Substitutions in a nanobody against a YetF domain protein

The target was a YetF C-terminal domain-containing protein from Paenibacillus.

Target sequence: MPAQIKYASLPLPLIMNGKVMDKNLEQISQTRFWLKNQIQFRGLKHFKEINLCTLDHKGRMYIVTGE

Starting nanobody, numbered sequentially along the chain: QVQLQESGGGLVQAGGSLRLSCAASRSDYLYVSLNWYRQPPGMQRELVATIDLFDDTKYADSVKGRFTISRDRARNTVYLQMNSLKPEDTGVYYCNARAIGSTSIRAEDYWGQGTQVTVSS

The predicted pose of the binder on its target:
Amino acid sequence: MPAQIKYASLPLPLIMNGKVMDKNLEQISQTRFWLKNQIQFRGLKHFKEINLCTLDHKGRMYIVTGE
Amino acid sequence: QVQLQESGGGLVQAGGSLRLSCAASRSDYLYVSLNWYRQPPGMQRELVATIDLFDDTKYADSVKGRFTISRDRARNTVYLQMNSLKPEDTGVYYCNARAIGSTSIRAEDYWGQGTQVTVSS
């Protein structure tokens, strides 16, 4: 059977493998400056520390750090 | 903190149209949702329309097909286009933002003061 089309929003990746997803920041009208403030508020200093950062439709940010 | 300023309310004949606007004062906040509520005379405040972080919209059944919520991200403004207005649409319309400050992780609700919409028969 073909996969069904879902209408639910998926979490938006903002950082993958330490690299900022600039097009996705543009989608939510935010900047690298905003993103830097968000990770610093959570005790992280550099985008390079982050393997995955996502933002869901309710504004919840999920972060997986690397080494 | 966010301040919300509604405009565009007024008196209109049934079948007419109005466009409400709501400008949000902070561009450095993340607006998780922008919402329109209304309070009809003698009734509780009710949700009319919502637009979320990803621009997905939802409407109360009573307004579907007649009302359209939209936003202008550059102007930090949300709109409610109200067409085919009925007397039962009469009430005070409130802008609401659920937003996260630039150094916060918690979303908070911010409310405008409301704008009166009166639909005459």

All structures and effects on binding described here were computed, and none was measured.

1. Together, L30G and F54W made the binder's predicted binding far worse. In the starting design, L30 in CDR1 rested against target W34 and L55, while F54 in CDR2 lay among target S9, L12, I28, D56 and H57. The candidate could not be placed reliably on the target. Glycine removes a hydrophobic side chain and tryptophan enlarges a well-surrounded ring, so either could have been responsible. The starting sequence remained the working design.

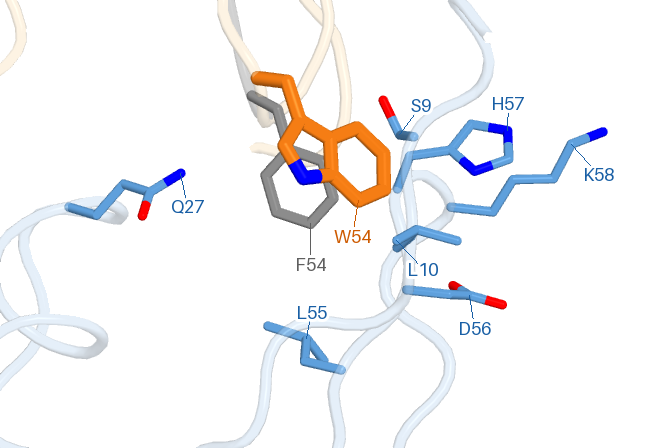
F54W overlaid on the earlier pose near target S9, L55, D56 and H57, with the old side chain gray, the new one orange and target residues blue. Throughout, dashed lines are the polar contacts of just the one model drawn; only those that persist from model to model count as bonds in the text.

2. The pair L53Y and S104D was predicted to reduce affinity greatly. Binder L53 in CDR2 had met two aliphatic target residues, I28 on a helix and L55 on a strand, whereas S104 in CDR3 had only grazed target Q38 and F41. No dependable binding geometry emerged, and the effect of the larger ring could not be separated from that of the new charge.

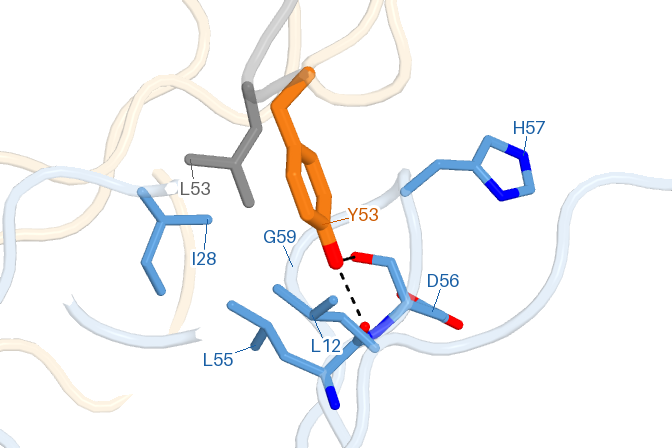
L53Y beside target L12, I28, L55 and H57.

3. The candidate carrying L53P and S104G was modelled as a far worse binder than the working design. Its position on the target was uncertain. Proline may have distorted CDR2 where leucine had met target I28 and L55, and glycine may have loosened CDR3 near target Q38 and F41.

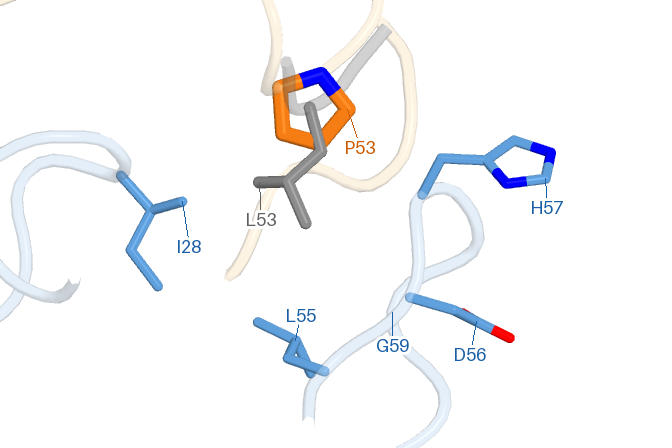
L53P overlaid on the earlier pose, near target I28, L55 and H57.

4. According to the prediction, L53R alone left the nanobody binding far worse than the working design. No convincing complex formed, and this time the loss belonged to position 53. A long, charged side chain was probably a poor replacement for leucine against the nonpolar surface of target I28 and L55.

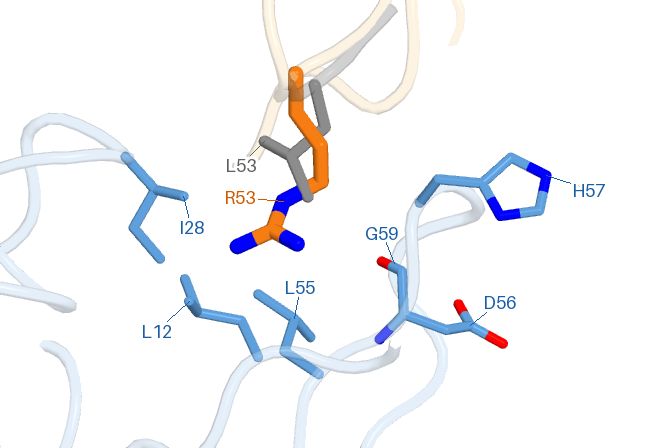
L53R overlaid on the earlier pose, near target L12, I28 and L55.

5. Once S104L was made, the binder was expected to grip the target far more loosely than the working design did. The serine's faint contact with target Q38 and F41 did not explain so large a loss, and the candidate gave no trustworthy structure to inspect. Since position 104 was sensitive in its own right, the losses in candidates 2 and 3 could not be assigned to position 53 alone.

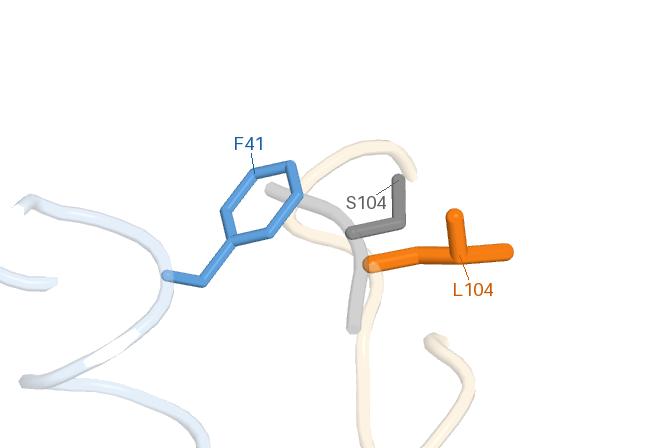
S104L beside target F41.

6. With D52S and D56N, the binder was predicted to bind far less avidly than the working design. In CDR2, binder D52 had just brushed target H57, and binder D56 had formed a hydrogen bond with target S9. The substitutions removed two negative charges, and the binding mode became uncertain. A weakened bond to S9 was one possible cause, but neither substitution was tried alone.

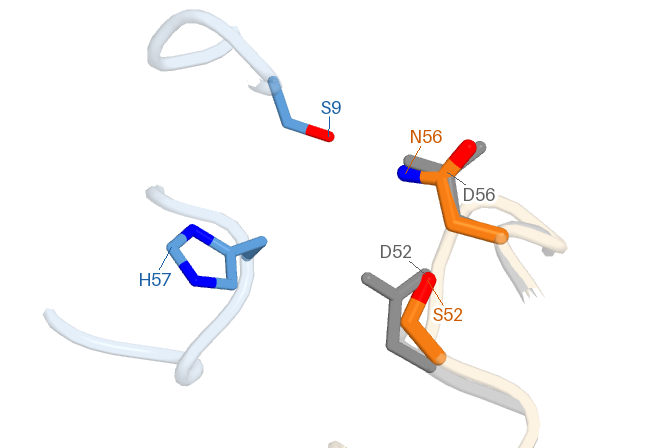
Binder D56N and D52S overlaid on the earlier pose, near target S9 and H57.

7. L30Y made the nanobody bind far worse in the prediction. Leucine had fitted against target W34 and L55, but the tyrosine candidate found no reliable placement. Although aromatic rings often sit well against tryptophan, this site may have been unable to accommodate a larger, rigid side chain with a polar tip.

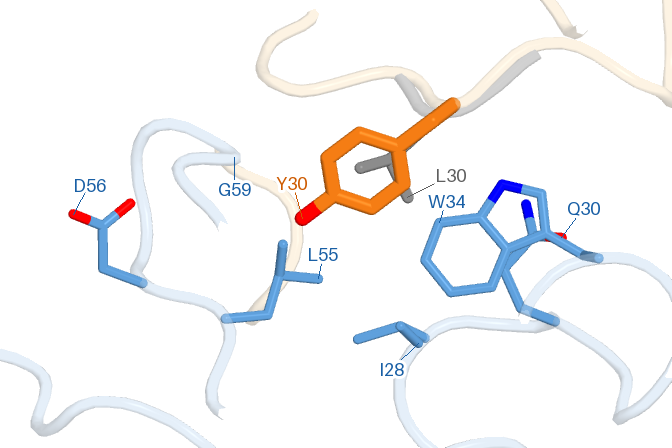
L30Y overlaid on the earlier pose, near target I28, Q30, W34 and L55.

8. S102L was computed to enhance affinity. This CDR3 residue kept its backbone hydrogen bond to target Q38, and its new side chain settled against target W34 and N37, both helical residues. Binder framework residue R73 also gained contact with target I28. Leucine probably helped by covering more of the helix while preserving the main-chain interaction. The candidate became the working design.

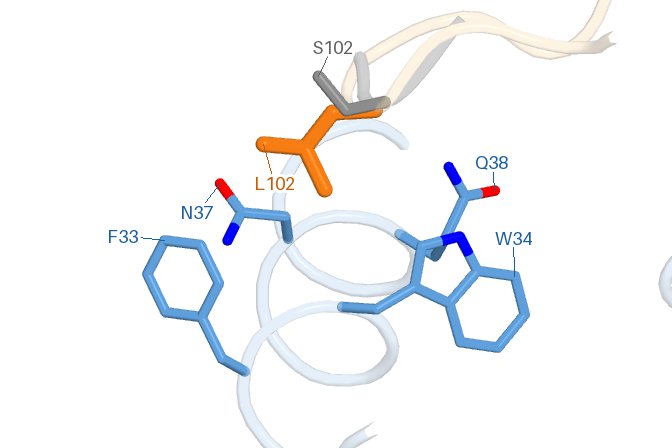
S102L beside target F33, W34, N37 and Q38.

9. The L102R candidate was a worse predicted binder than the working design. The backbone hydrogen bond to target Q38 survived, but the packing against target W34 and N37 disappeared. Serine, leucine and arginine had all supported that bond, which suggested that leucine's advantage lay in its nonpolar side chain. L102 was retained.

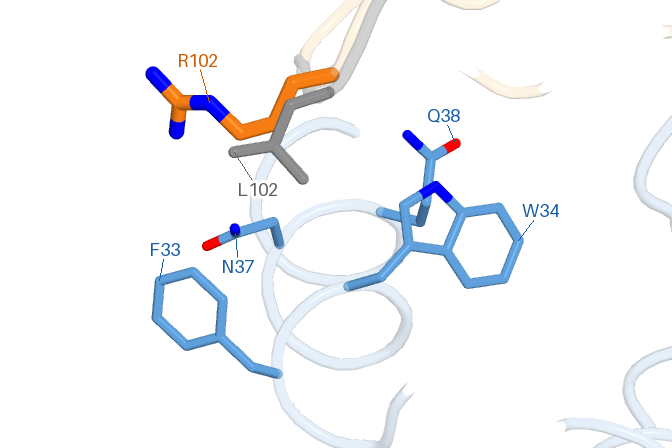
L102R beside target F33, W34, N37 and Q38.

10. With L30F and V32G, the calculation indicated far worse binding than for the working design. Binder L30 had contacted target W34 and L55, and its CDR1 neighbour V32 had leaned on target K58. The new complex was too uncertain to interpret. Extra bulk at position 30 would fit the earlier tyrosine result, although removing the valine side chain could also have contributed.

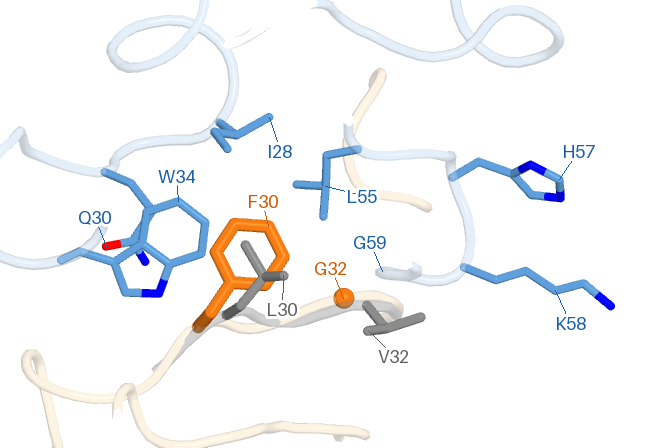
L30F and V32G overlaid on the earlier pose, near target W34, L55 and K58.

11. After F54R and I100Y, the binder's modelled grip was far looser than that of the working design. Binder F54 had been nestled among target L12, I28, D56 and H57, while I100 in CDR3 had covered target G59. No credible arrangement was found for the candidate. Arginine may have matched the phenylalanine site poorly, or tyrosine may have crowded the target backbone at G59.

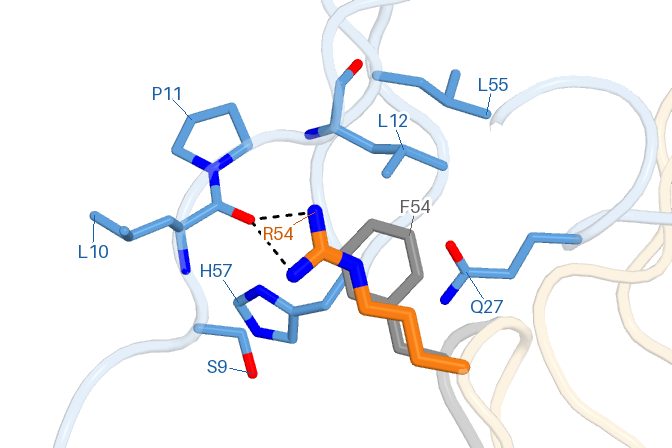
F54R beside target S9, L12, L55 and H57.

12. The binder with D52T and G101A was expected to bind more avidly than the working design. Locally, contacts diminished: T52 lacked the aspartate's light touch on target H57, and A101 only skimmed target Q38, to which glycine had made a backbone hydrogen bond. Elsewhere, binder S27 gained a backbone hydrogen bond to target Q30, and binder L102 reached target F33. The benefit therefore seemed indirect, perhaps arising from a shift in the loops, and neither substitution could be credited alone. Both were carried forward.

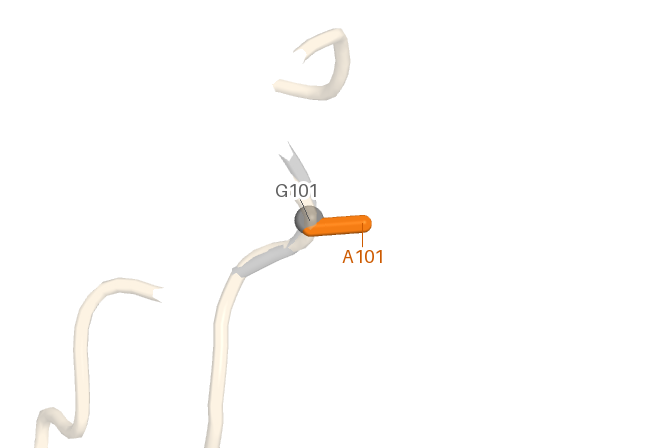
G101A, with no target residue near enough to be drawn.

13. Introducing I100Q and I105Q made predicted binding far worse. At binder position 100, packing against target G59 gave way to a hydrogen bond with its backbone. Binder I105 had lain against target F41 and R42, whereas Q105 kept only R42 and added a hydrogen bond to it. Binder R73 gained a bond to the backbone of target Q27, but the backbone hydrogen bonds from binder S27 to target Q30 and from binder S104 to target Q38 were lost. The new polar contacts apparently did not repay these losses, perhaps because polar groups must shed bound water to meet at an interface.

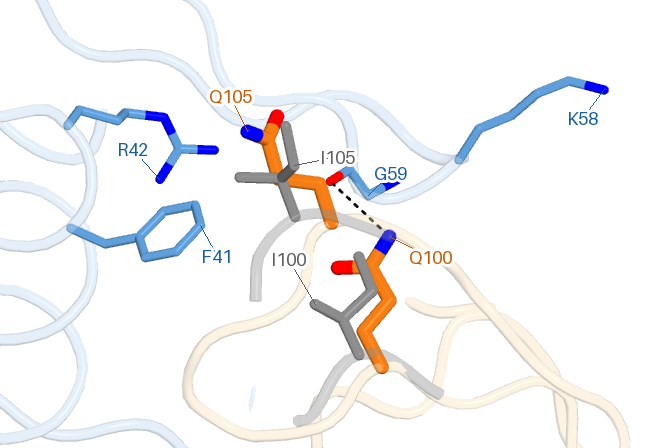
I105Q and I100Q beside target F41, R42, K58 and G59.

14. L30D caused a large drop in predicted affinity. The candidate had no well-defined position on the target. Aspartate would bring a charge to the spot where leucine had covered target W34 and L55, and burying it there was probably costly. Taken with the earlier candidates, this suggested that position 30 depended on both shape and nonpolar character.

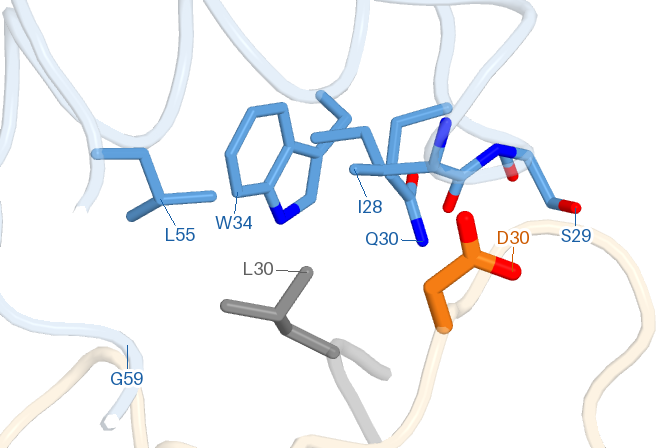
L30D overlaid on the earlier pose, near target I28, Q30, W34 and L55.

15. The L53D candidate was computed to be a far worse binder than the working design. It too lacked a dependable fit. Both a positive and a negative residue had now fared badly in place of this leucine, consistent with target I28 and L55 favoring a hydrophobic partner.

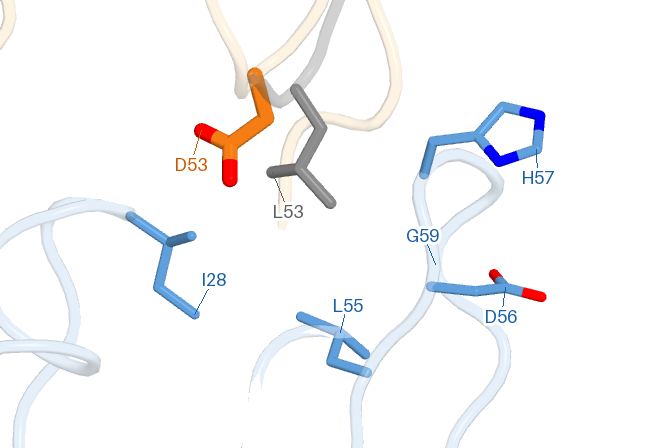
L53D overlaid on the earlier pose, near target I28, L55 and H57.

16. According to the prediction, the candidate with T52E and I105D bound better than the working design. Binder E52, like the threonine before it, made no consistent target contact, and D105 stayed against target F41 while losing R42. Elsewhere, binder L53 gained contact with target H57, and binder R73 formed a hydrogen bond to the backbone of target I28. Added negative charge might have suited a surface bearing R42 and K58, but no salt bridge appeared, and the contacts at the substituted positions did not explain the gain. Both substitutions entered the working design.

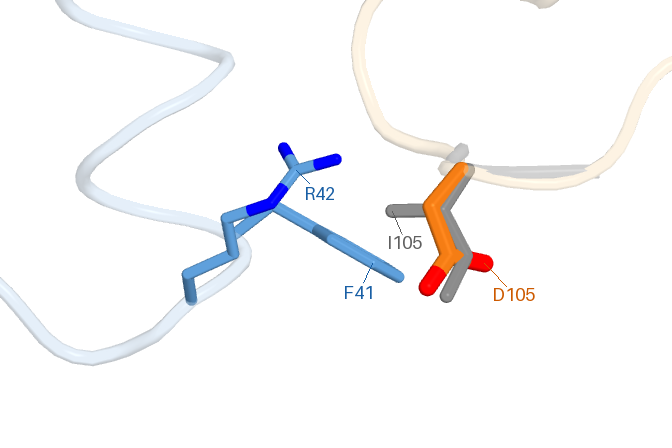
I105D beside target F41 and R42.

17. Once F54N was made, the binder was expected to hold the target more loosely than the working design did. Phenylalanine had touched target S9, L12, I28, D56 and H57, whereas asparagine made no lasting contact. Binder R73 also lost its bond to the backbone of target I28. The small polar side chain was probably unable to fill the space left by the ring, and F54 was kept.

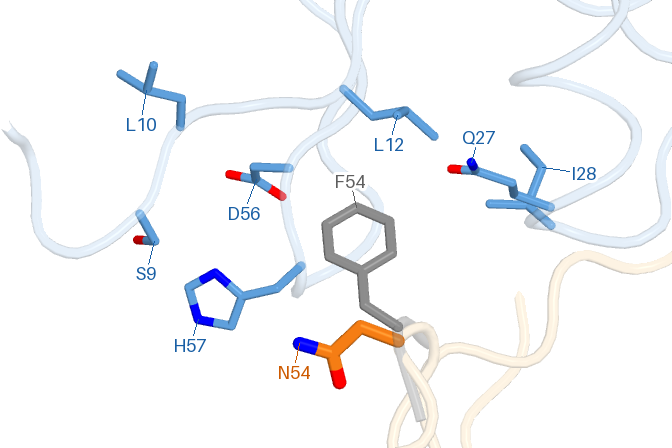
F54N beside target S9, L12, I28, D56 and H57.

The best design overall was candidate 16, which differed from the start by D52E, G101A, S102L and I105D. It was predicted to bind far better than the starting nanobody, and its interface was modelled with confidence.

Final sequence: QVQLQESGGGLVQAGGSLRLSCAASRSDYLYVSLNWYRQPPGMQRELVATIELFDDTKYADSVKGRFTISRDRARNTVYLQMNSLKPEDTGVYYCNARAIALTSDRAEDYWGQGTQVTVSS

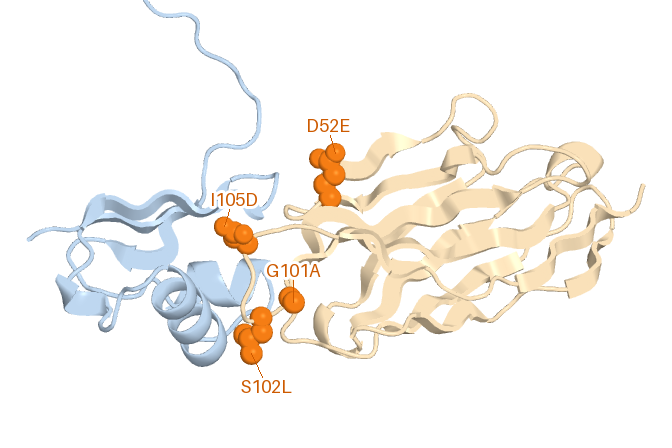
The whole final complex, with the target pale blue, the binder pale orange and the side chains that differ from the start shown as orange spheres.

Against this target, the predictions favored a hydrophobic centre on the binder: leucine at 30 against target W34 and L55, leucine at 53 against target I28, L55 and H57, and phenylalanine at 54 over the patch around target L12, I28 and H57. Leucine at 102 extended that packing to target F33, W34 and N37. Binder V32 and I100 covered target K58 and G59, although neither was varied alone.

Hydrogen bonds surrounded this centre. Backbone bonds joined binder S27 and Y29 to target Q30, and binder L102 and S104 to target Q38. Binder D56 bonded to target S9, and binder R73 to target I28 and S29. The predictions also favored alanine at 101 and acidic residues at 52 and 105, though each arrived as part of a pair. They argued against charge at binder positions 30 and 53, tyrosine at 30, a small polar residue at 54, arginine in place of leucine at 102, and leucine in place of the small serine at 104.